Mutating a minibinder against an MTH1187 family protein

The target is an archaeal thiamine-binding protein of the MTH1187 family.

Target sequence: MPLANVTVIPLGTGSTSLSKYIADCVKEIEKTGIKHTLTPFGSVLEGSLDEIFEVIKMIHEVPFKHGVMRVATLVNIDDRRDKKGSAEQKLKSVKDRLET

Starting binder sequence: SSEEEKLLKKFMKRGMKILEKLIEKYNKAAKKGKDDDDLVALIISFAQEFQSLLQGFAENGEDEKSIEDFLDSYSSQ

This is the structural model for those sequences.
């Protein structure tokens, strides 16, 4: 199941408060019904890639709708489709040794 | 895990404060007509690395010192 950690950073605002823009983004996420968890920097979304990218596009636009003219949006997607994890053999070995 | 949960909240609060300070610095420059793209790159780099460190801490419970050192490097600025 894909997980996306999404952070929307409005830039060039008259206010330095990020909490307002985060709250507005959360309202848009809630309208979609996608499974999500609020974090201090943004939201973790859980759903299909199509659902996730549609939500990302929606919340990326939120600051622009409020007159912001520059937005940096960060996205980390962890899409785990098996236990093998082809690129992370080193981390798996360390986890197995530290498993309690 | 309750101890790890408390540390995670502490780190998130510190990181948010630093991020807001960096954004405020950019906003002040932009208000004066200075488009500080180097500072935007720094903001993005900070947010990306901090998220990576937090995820590693949440998954493994390790590298608390690495997160503290990372945050400390920005707190002296």
């Amino acid at each position: 199941m894909p997980l996306a950690n999404v952070t929307v950073i409005p830039l060039g605002t008259g206010s330095t408060s990020l909490s307002k823009y985060i709250a507005d983004c959360v309202k848009e996420i809630e309208k979609t019904g996608i499974k999500h968890t609020l974090t201090p920097f943004g939201s973790v979304l859980e759903g299909s890639l199509d659902e996730i990218f549609e939500v990302i596009k929606m919340i990326h636009e939120v600051p622009f709708k409020h007159g912001v003219m520059r937005v940096a949006t960060l996205v980390n997607i962890d899409d785990r489709r098996d236990k093998k994890g082809s690129a992370e053999q080193k981390l798996k070995s360390v986890k197995d040794r530290l498993e309690t | 895990s309750s101890e790890e949960e408390k540390l995670l909240k502490k780190f998130m609060k510190r990181g948010m404060k630093i991020l807001e300070k960096l954004i405020e610095k950019y906003n002040k420059a932009a208000k004066k007509g200075k488009d500080d793209d180097d500072l935007v790159a720094l903001i993005i780099s900070f947010a990306q690395e901090f998220q990576s460190l937090l995820q590693g801490f949440a998954e493994n419970g390790e590298d608390e010192k690495s997160i503290e050192d990372f945050l400390d490097s920005y707190s002296s600025q």

All structures and outcomes here are computed predictions, and none has been tested experimentally.

The first mutant is M12E+D72E. Binder M12, in helix 1, packs on target P40, while binder D72, in helix 3, has no lasting target contact. Predicted binding rises, and this mutant becomes the baseline. E12 still packs on P40, and E72 stays clear of the target. Glutamate may suit a partly exposed position by offering both methylenes for packing and a charged tip for water, but the contacts do not explain the gain.

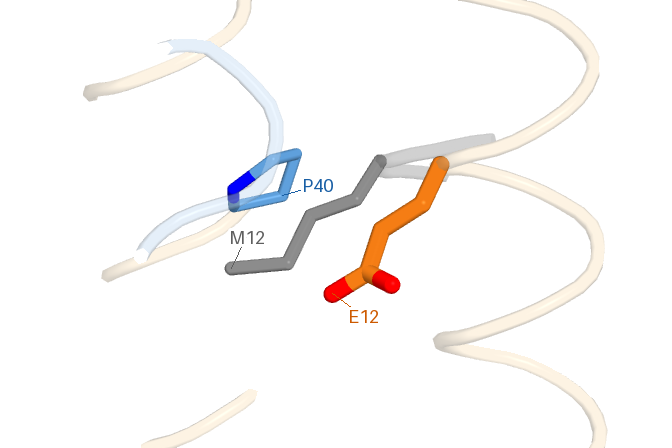
M12E beside target P40, with the old side chain gray, the new one orange and target residues blue. Here and below, any dashes link polar atoms that lie close in one sampled model; the description keeps to bonds found in a majority of the models.

Next is E24D+N27D+V40A. In helix 1, E24 rests on target T16, and N27 hydrogen-bonds to the backbone of target G12 and T13. V40, in helix 2, packs on target L11 and R70. The combination is a large setback for predicted binding, and the baseline stays. No reliable bound arrangement emerges, so there are no new contacts to read. Burying a charge against the target loop and shrinking a hydrophobic side chain are both plausible costs.

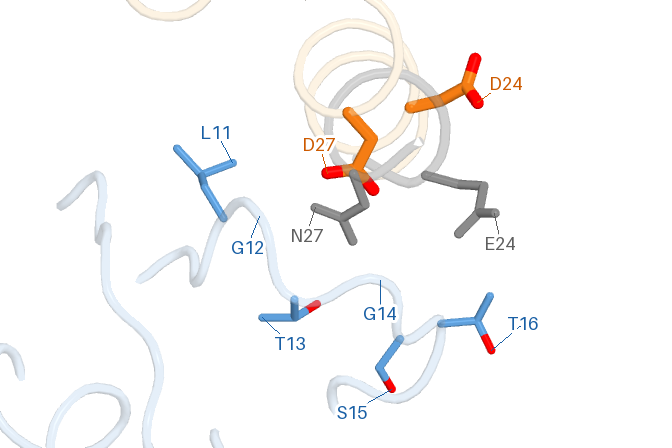
N27D and E24D by the target loop from L11 to T16.

E20D+V40I shortens E20, which hydrogen-bonds to the backbone of target L18, and enlarges V40, which lies against target L11 and R70. The swap is expected to leave a much weaker binder and is not kept. D20 retains the hydrogen bond, but I40 packs only on L11, and binder I23 loses its own contact with L11. The extra methyl group may disturb a close fit, though D20 could also contribute.

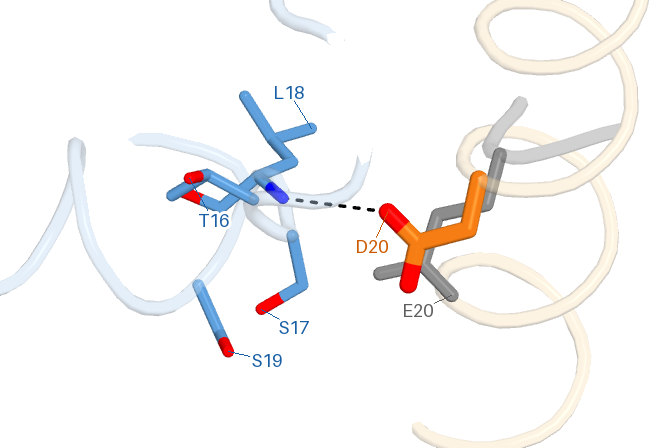
E20D near target T16, S17, L18 and S19.

Y26H+F50S replaces two aromatic residues. Y26, in helix 1, packs on target L11 and hydrogen-bonds to target R70, while F50, in helix 2, packs on target F41. The mutations severely compromise predicted affinity and are set aside. Both new side chains keep those packing partners, but H26 makes no bond to R70, and binder I23 and Q51 lose packing contacts. Smaller polar residues probably cover these hydrophobic surfaces poorly.

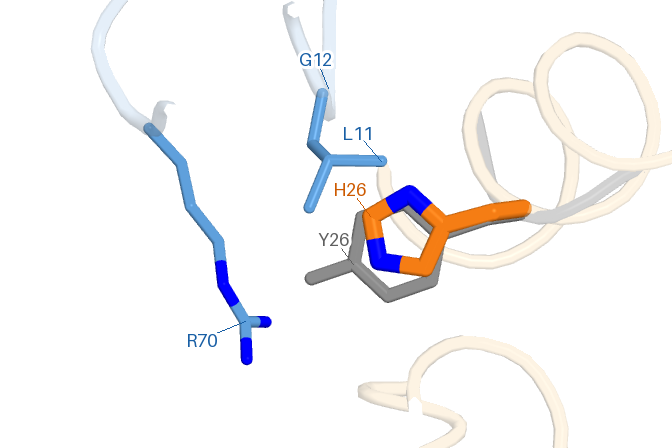
Y26H with target L11, G12 and R70, the old binder overlaid on the new pose.

In M16K+E24A+I44L, the original M16 in helix 1 touches target L18 and F41, E24 touches target T16, and I44 in helix 2 touches target A72 and L74. Relative to the baseline, this variant sharply reduces predicted binding and is dropped. It has no dependable placement on the target. A lysine charge between two hydrophobic residues is a likely problem, but the three mutations cannot be separated.

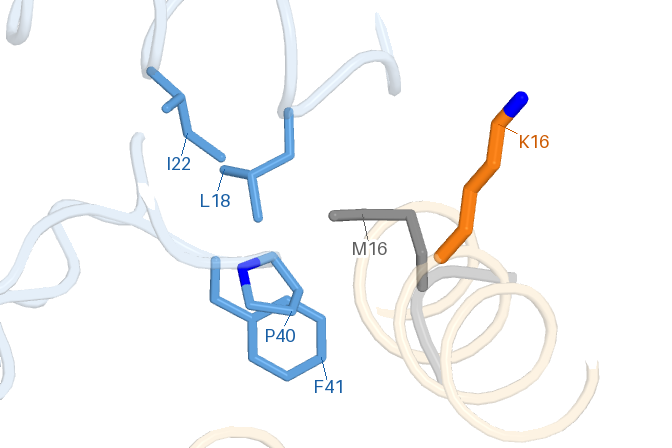
M16K near target L18, I22, P40 and F41, the variant overlaid on the earlier design's pose.

N60S+E72D changes a residue in helix 2 and one in helix 3, neither in steady contact with the target. Predicted binding stays about level, and the baseline is unchanged. The new residues also remain off the interface. Since restoring D72 costs little here, M12E looks the likelier source of the first mutant's gain.

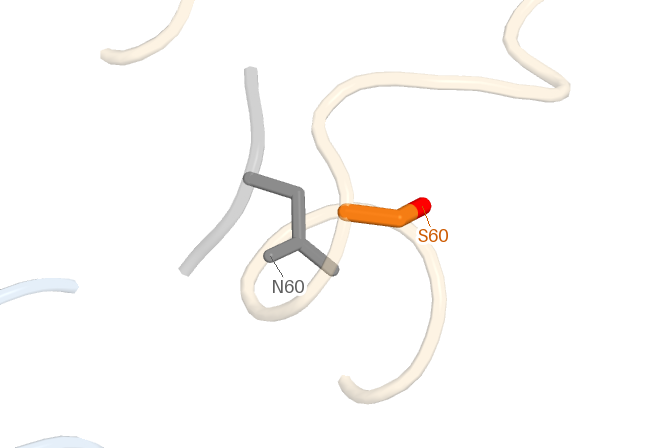
N60S, with no target residue close enough to draw.

I23Q+N27E alters I23, which packs on target I9 and L11 from helix 1, and N27, which bonds to the backbone of target G12 and T13. The pair is a major setback for modelled binding and is rejected. Q23 hydrogen-bonds to the backbone of target P10 and packs on target L18, giving up I9 and L11. E27 keeps the loop bonds and adds target G14. New hydrogen bonds apparently fail to repay the lost hydrophobic packing or the cost of bringing a charge into the interface.

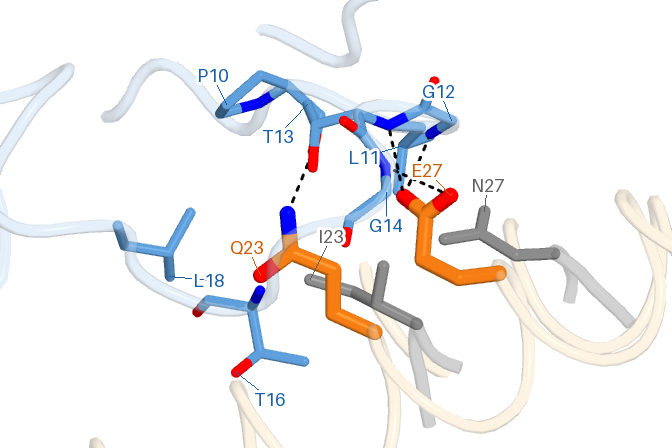
N27E and I23Q with target residues P10 to G14, T16 and L18.

The next mutant is E12L+A47D+Q48F. E12 lies on target P40. In helix 2, A47 only grazes target I9, F41 and L74, and Q48 packs on L74. These substitutions should leave a far weaker binder, by prediction, so the baseline holds. L12 reaches target L98 as well as P40, D47 hydrogen-bonds to target T7, and F48 hardly meets L74. Binder M16 and I43 lose packing contacts. A carboxylate in the largely hydrophobic surroundings of position 47 is a likely liability.

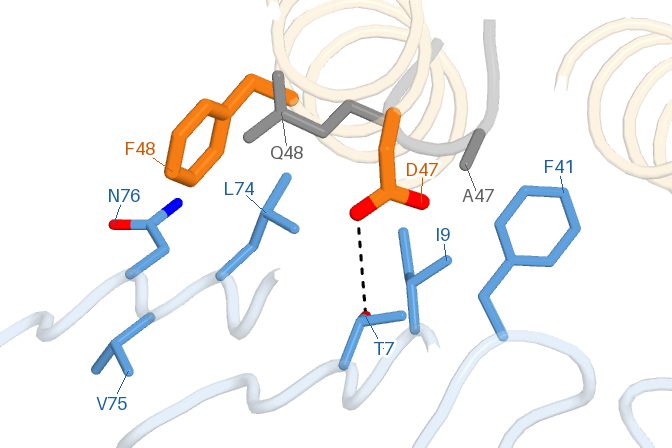
A47D and Q48F near target T7, I9, F41 and L74.

M16I+V40Y+Q51I involves M16 on target L18 and F41, V40 on target L11 and R70, and Q51 in helix 2, which hydrogen-bonds to target T7 and packs on F41. The set badly compromises computed affinity and is discarded. I16 and I51 keep only F41. Y40 adds target A72, but binder I44 loses that contact, and the salt bridges from binder D35 and D37 to R70 disappear. The bulky ring may crowd this region.

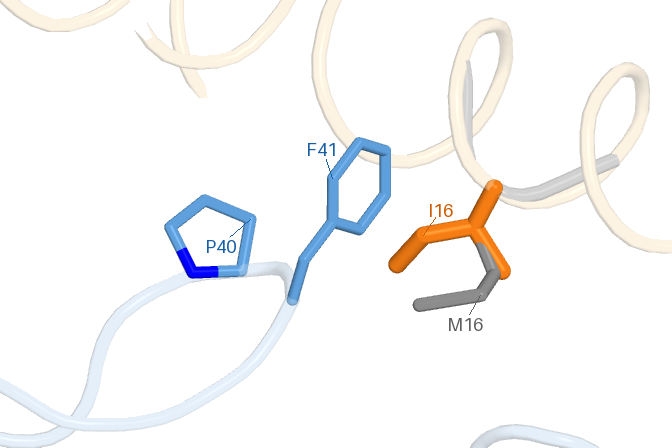
M16I with target P40 and F41, the old binder overlaid on the new pose.

In E5A+E20R+A47L, E5 in helix 1 starts without a stable contact, E20 bonds to the backbone of target L18, and A47 is barely within reach of target I9, F41 and L74. This variant improves predicted binding and becomes the baseline. A5 packs on target L98, R20 on target T16, and L47 on all three hydrophobic neighbours, although binder I43 and Q51 each lose a contact. Leucine plausibly fills space that alanine leaves empty, but the credit is shared.

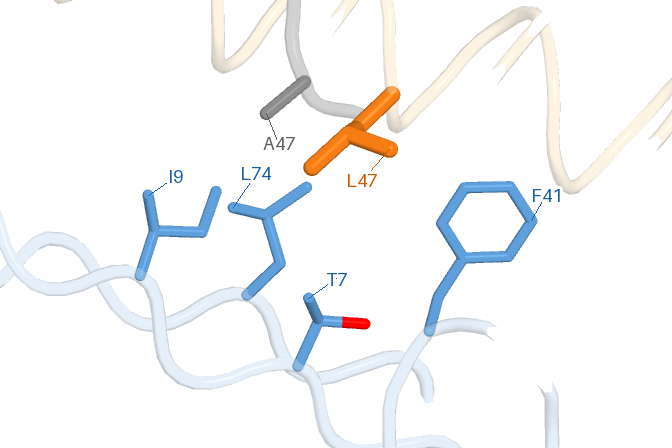
A47L among target T7, I9, F41 and L74.

L47F+G61P enlarges that leucine, now packed on target I9, F41 and L74, and replaces a loop glycine that just brushes target R97. Predicted binding drops steeply, and neither mutation is kept. F47 trades I9 for target T7, binder L19 loses F41, and P61 has no steady contact. The ring may be too large for the space, and proline may also constrain the loop.

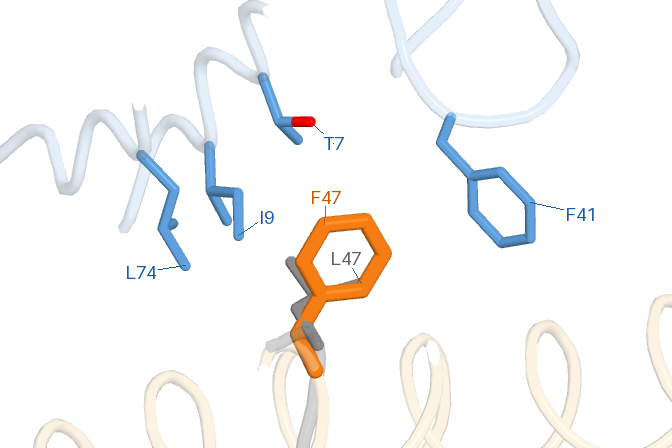
L47F with target T7, I9, F41 and L74.

E4K+E12K reverses two charges in helix 1, where E4 forms a salt bridge with target R97 and E12 packs on target P40. The change is a setback for predicted binding, so the baseline stands. K4 has no lasting contact, K12 still lies on P40, and binder Y26 stops packing on target R70. The lost salt bridge or a preference for acid at position 12 could be responsible.

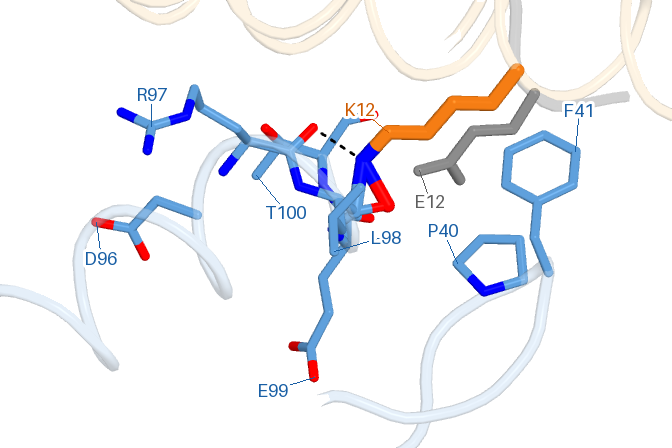
E12K near target P40, F41 and residues D96 to T100.

R20E+Q51V removes an arginine that packs on target T16 and a glutamine that hydrogen-bonds to target T7. The result is predicted to be a weaker binder and is not carried forward. E20 only skims T16, and V51 scarcely reaches target N5. Valine's side chain cannot hydrogen-bond, so both sites plausibly lose something useful.

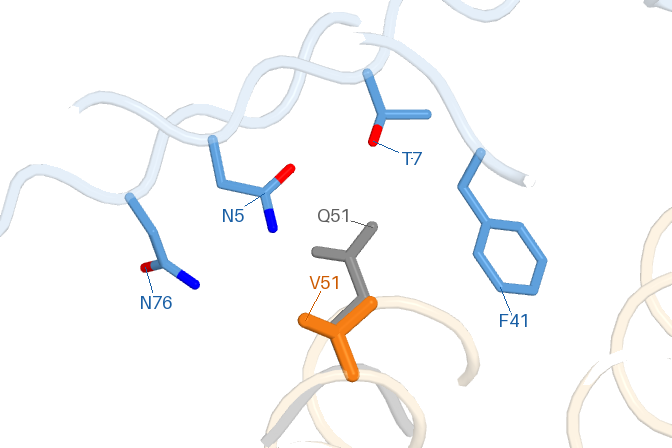
Q51V near target N5, T7, F41 and N76.

E24D+I44V+F70V shrinks three side chains. E24 packs on target T16, I44 on target L74, and F70 in helix 3 has no regular contact. The mutations boost predicted affinity, and all three enter the baseline. D24 and V44 keep their partners, and V70 remains off the interface. Binder I23 gains packing on T16, and N27 gains a hydrogen bond to the backbone of target S15. Shorter side chains may let the binder settle closer. This also suggests that E24D was not the main problem in E24D+N27D+V40A.

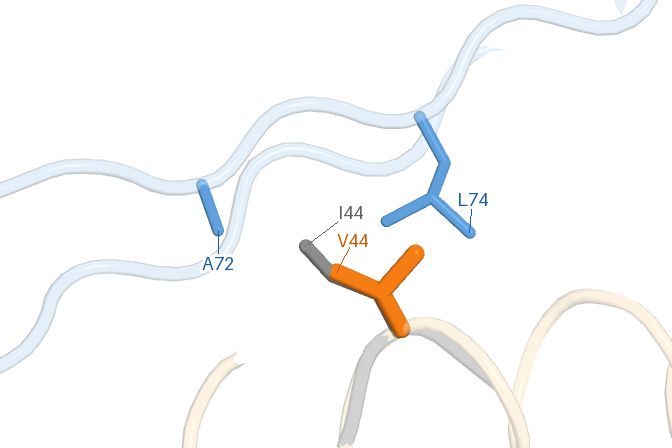
I44V beside target A72 and L74.

K10R+S45A+E49I changes one position in helix 1 and two in helix 2, none touching the target consistently. The variant greatly reduces predicted binding and is left behind. The new residues make no steady contacts either, yet binder M16 and L19 lose target L18, and R20 loses target T16. A shift between the helices is possible, but the contacts do not reveal the cause.

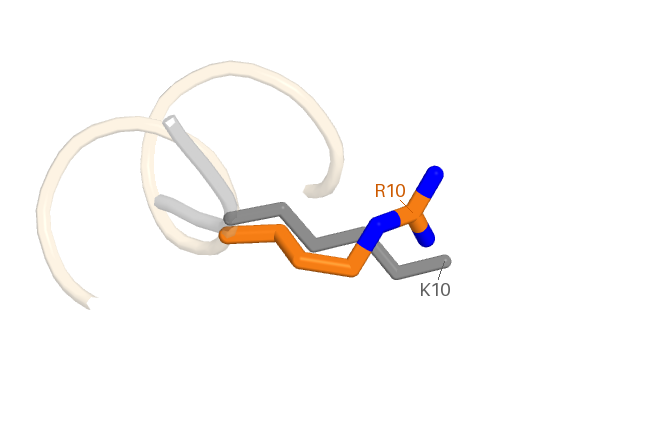
K10R, with no target residue near enough to show.

A5E+E12M+D24E restores three starting residues. A5 lightly touches target L98, E12 packs on target P40, and D24 on target T16. Predicted binding drops, and the baseline is retained. M12 covers both P40 and target F41, but E5 and E24 have no steady contact. Binder M16 loses target L18, R20 loses T16, and S1 loses its backbone bond to target R97. Extra packing at position 12 apparently does not offset looser contact elsewhere along helix 1.

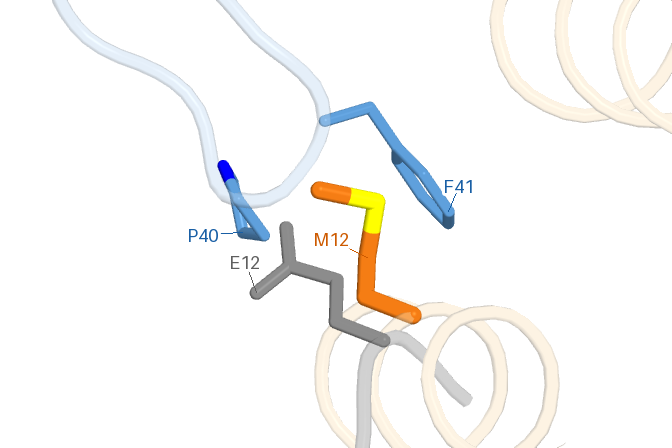
E12M beside target P40 and F41.

In E4R+L7K+Q51E, E4 starts in a salt bridge with target R97, L7 in helix 1 is off the interface, and Q51 bonds to target T7. The changes are roughly neutral for predicted binding, and the baseline stays. R4 puts a like charge near R97, K7 makes no steady contact, and binder S1, M16 and R20 each lose a contact. E51 bonds to target N5 and T7 and packs on target F41. Either those gains compensate or the salt bridge matters little.

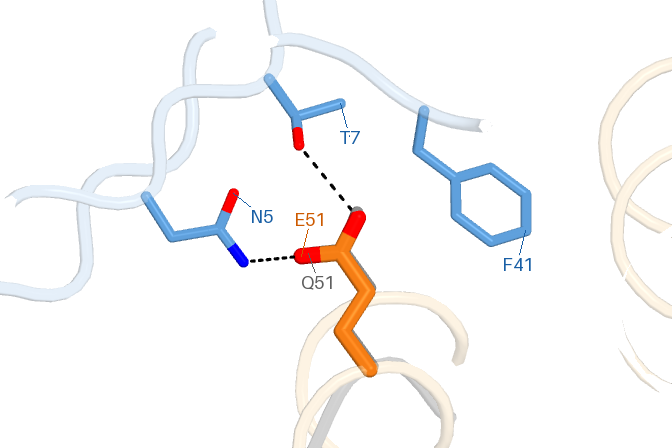
Q51E with target N5, T7 and F41.

D37W+L47F replaces D37 in helix 2, salt-bridged to target R70, and L47, packed on target I9, F41 and L74. The swap is expected to leave a far weaker binder and is not adopted. W37 finds no steady contact, though binder D35 takes over the salt bridge. Binder F57 and A58 lose their hydrogen bonds to target R97. Again F47 exchanges I9 for target T7 and binder L19 loses F41, strengthening the inference that phenylalanine fits poorly here.

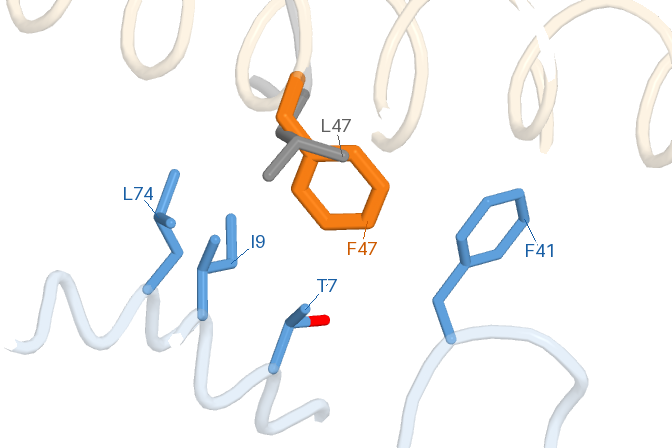
L47F amid target T7, I9, F41 and L74.

The best design overall carries E5A+M12E+E20R+E24D+I44V+A47L+F70V+D72E. It is predicted to bind far better than the starting design, with a confidently modelled interface.

Final binder sequence: SSEEAKLLKKFEKRGMKILRKLIDKYNKAAKKGKDDDDLVALIVSFLQEFQSLLQGFAENGEDEKSIEDVLESYSSQ

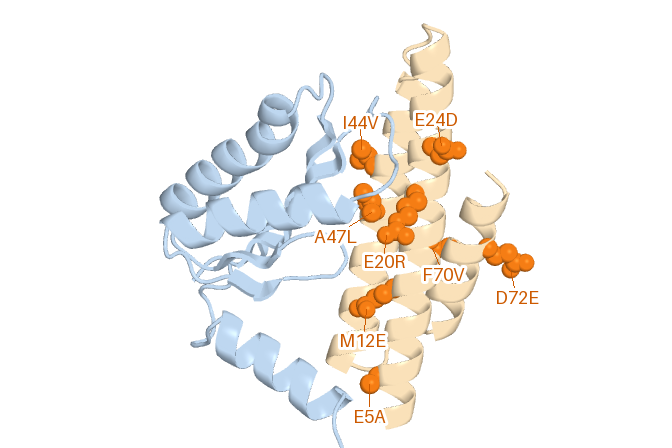
The final complex, with the target pale blue, the binder pale orange and side chains that differ from the start as orange spheres.

The predictions favor a closely fitted hydrophobic cover over target I9, L11, L18, F41 and L74. Binder M16, L19, I23, V40, V44, L47 and F50 supply it. Size appears to matter: the best design has leucine at 47 and valine at 40, and every mutant with another residue at 40, or with phenylalanine at 47, fares much worse.

Around that core, the predictions favor binder N27 bonding to the backbone of target G12, T13 and S15, R20 and D24 against target T16, and Y26 and D37 engaging target R70. They also favor glutamate at 12 beside target P40, and glutamine or glutamate at 51 to bond with target T7. Binder S1, E4 and residues 57 to 59 meet target R97, although the E4 salt bridge may be dispensable.

The predictions argue against charged or polar replacements at binder positions 16, 23, 47 and 50, acids at 27, and assuming that residues off the interface can be changed freely. Because every mutant combines mutations, these preferences for individual positions remain inferences.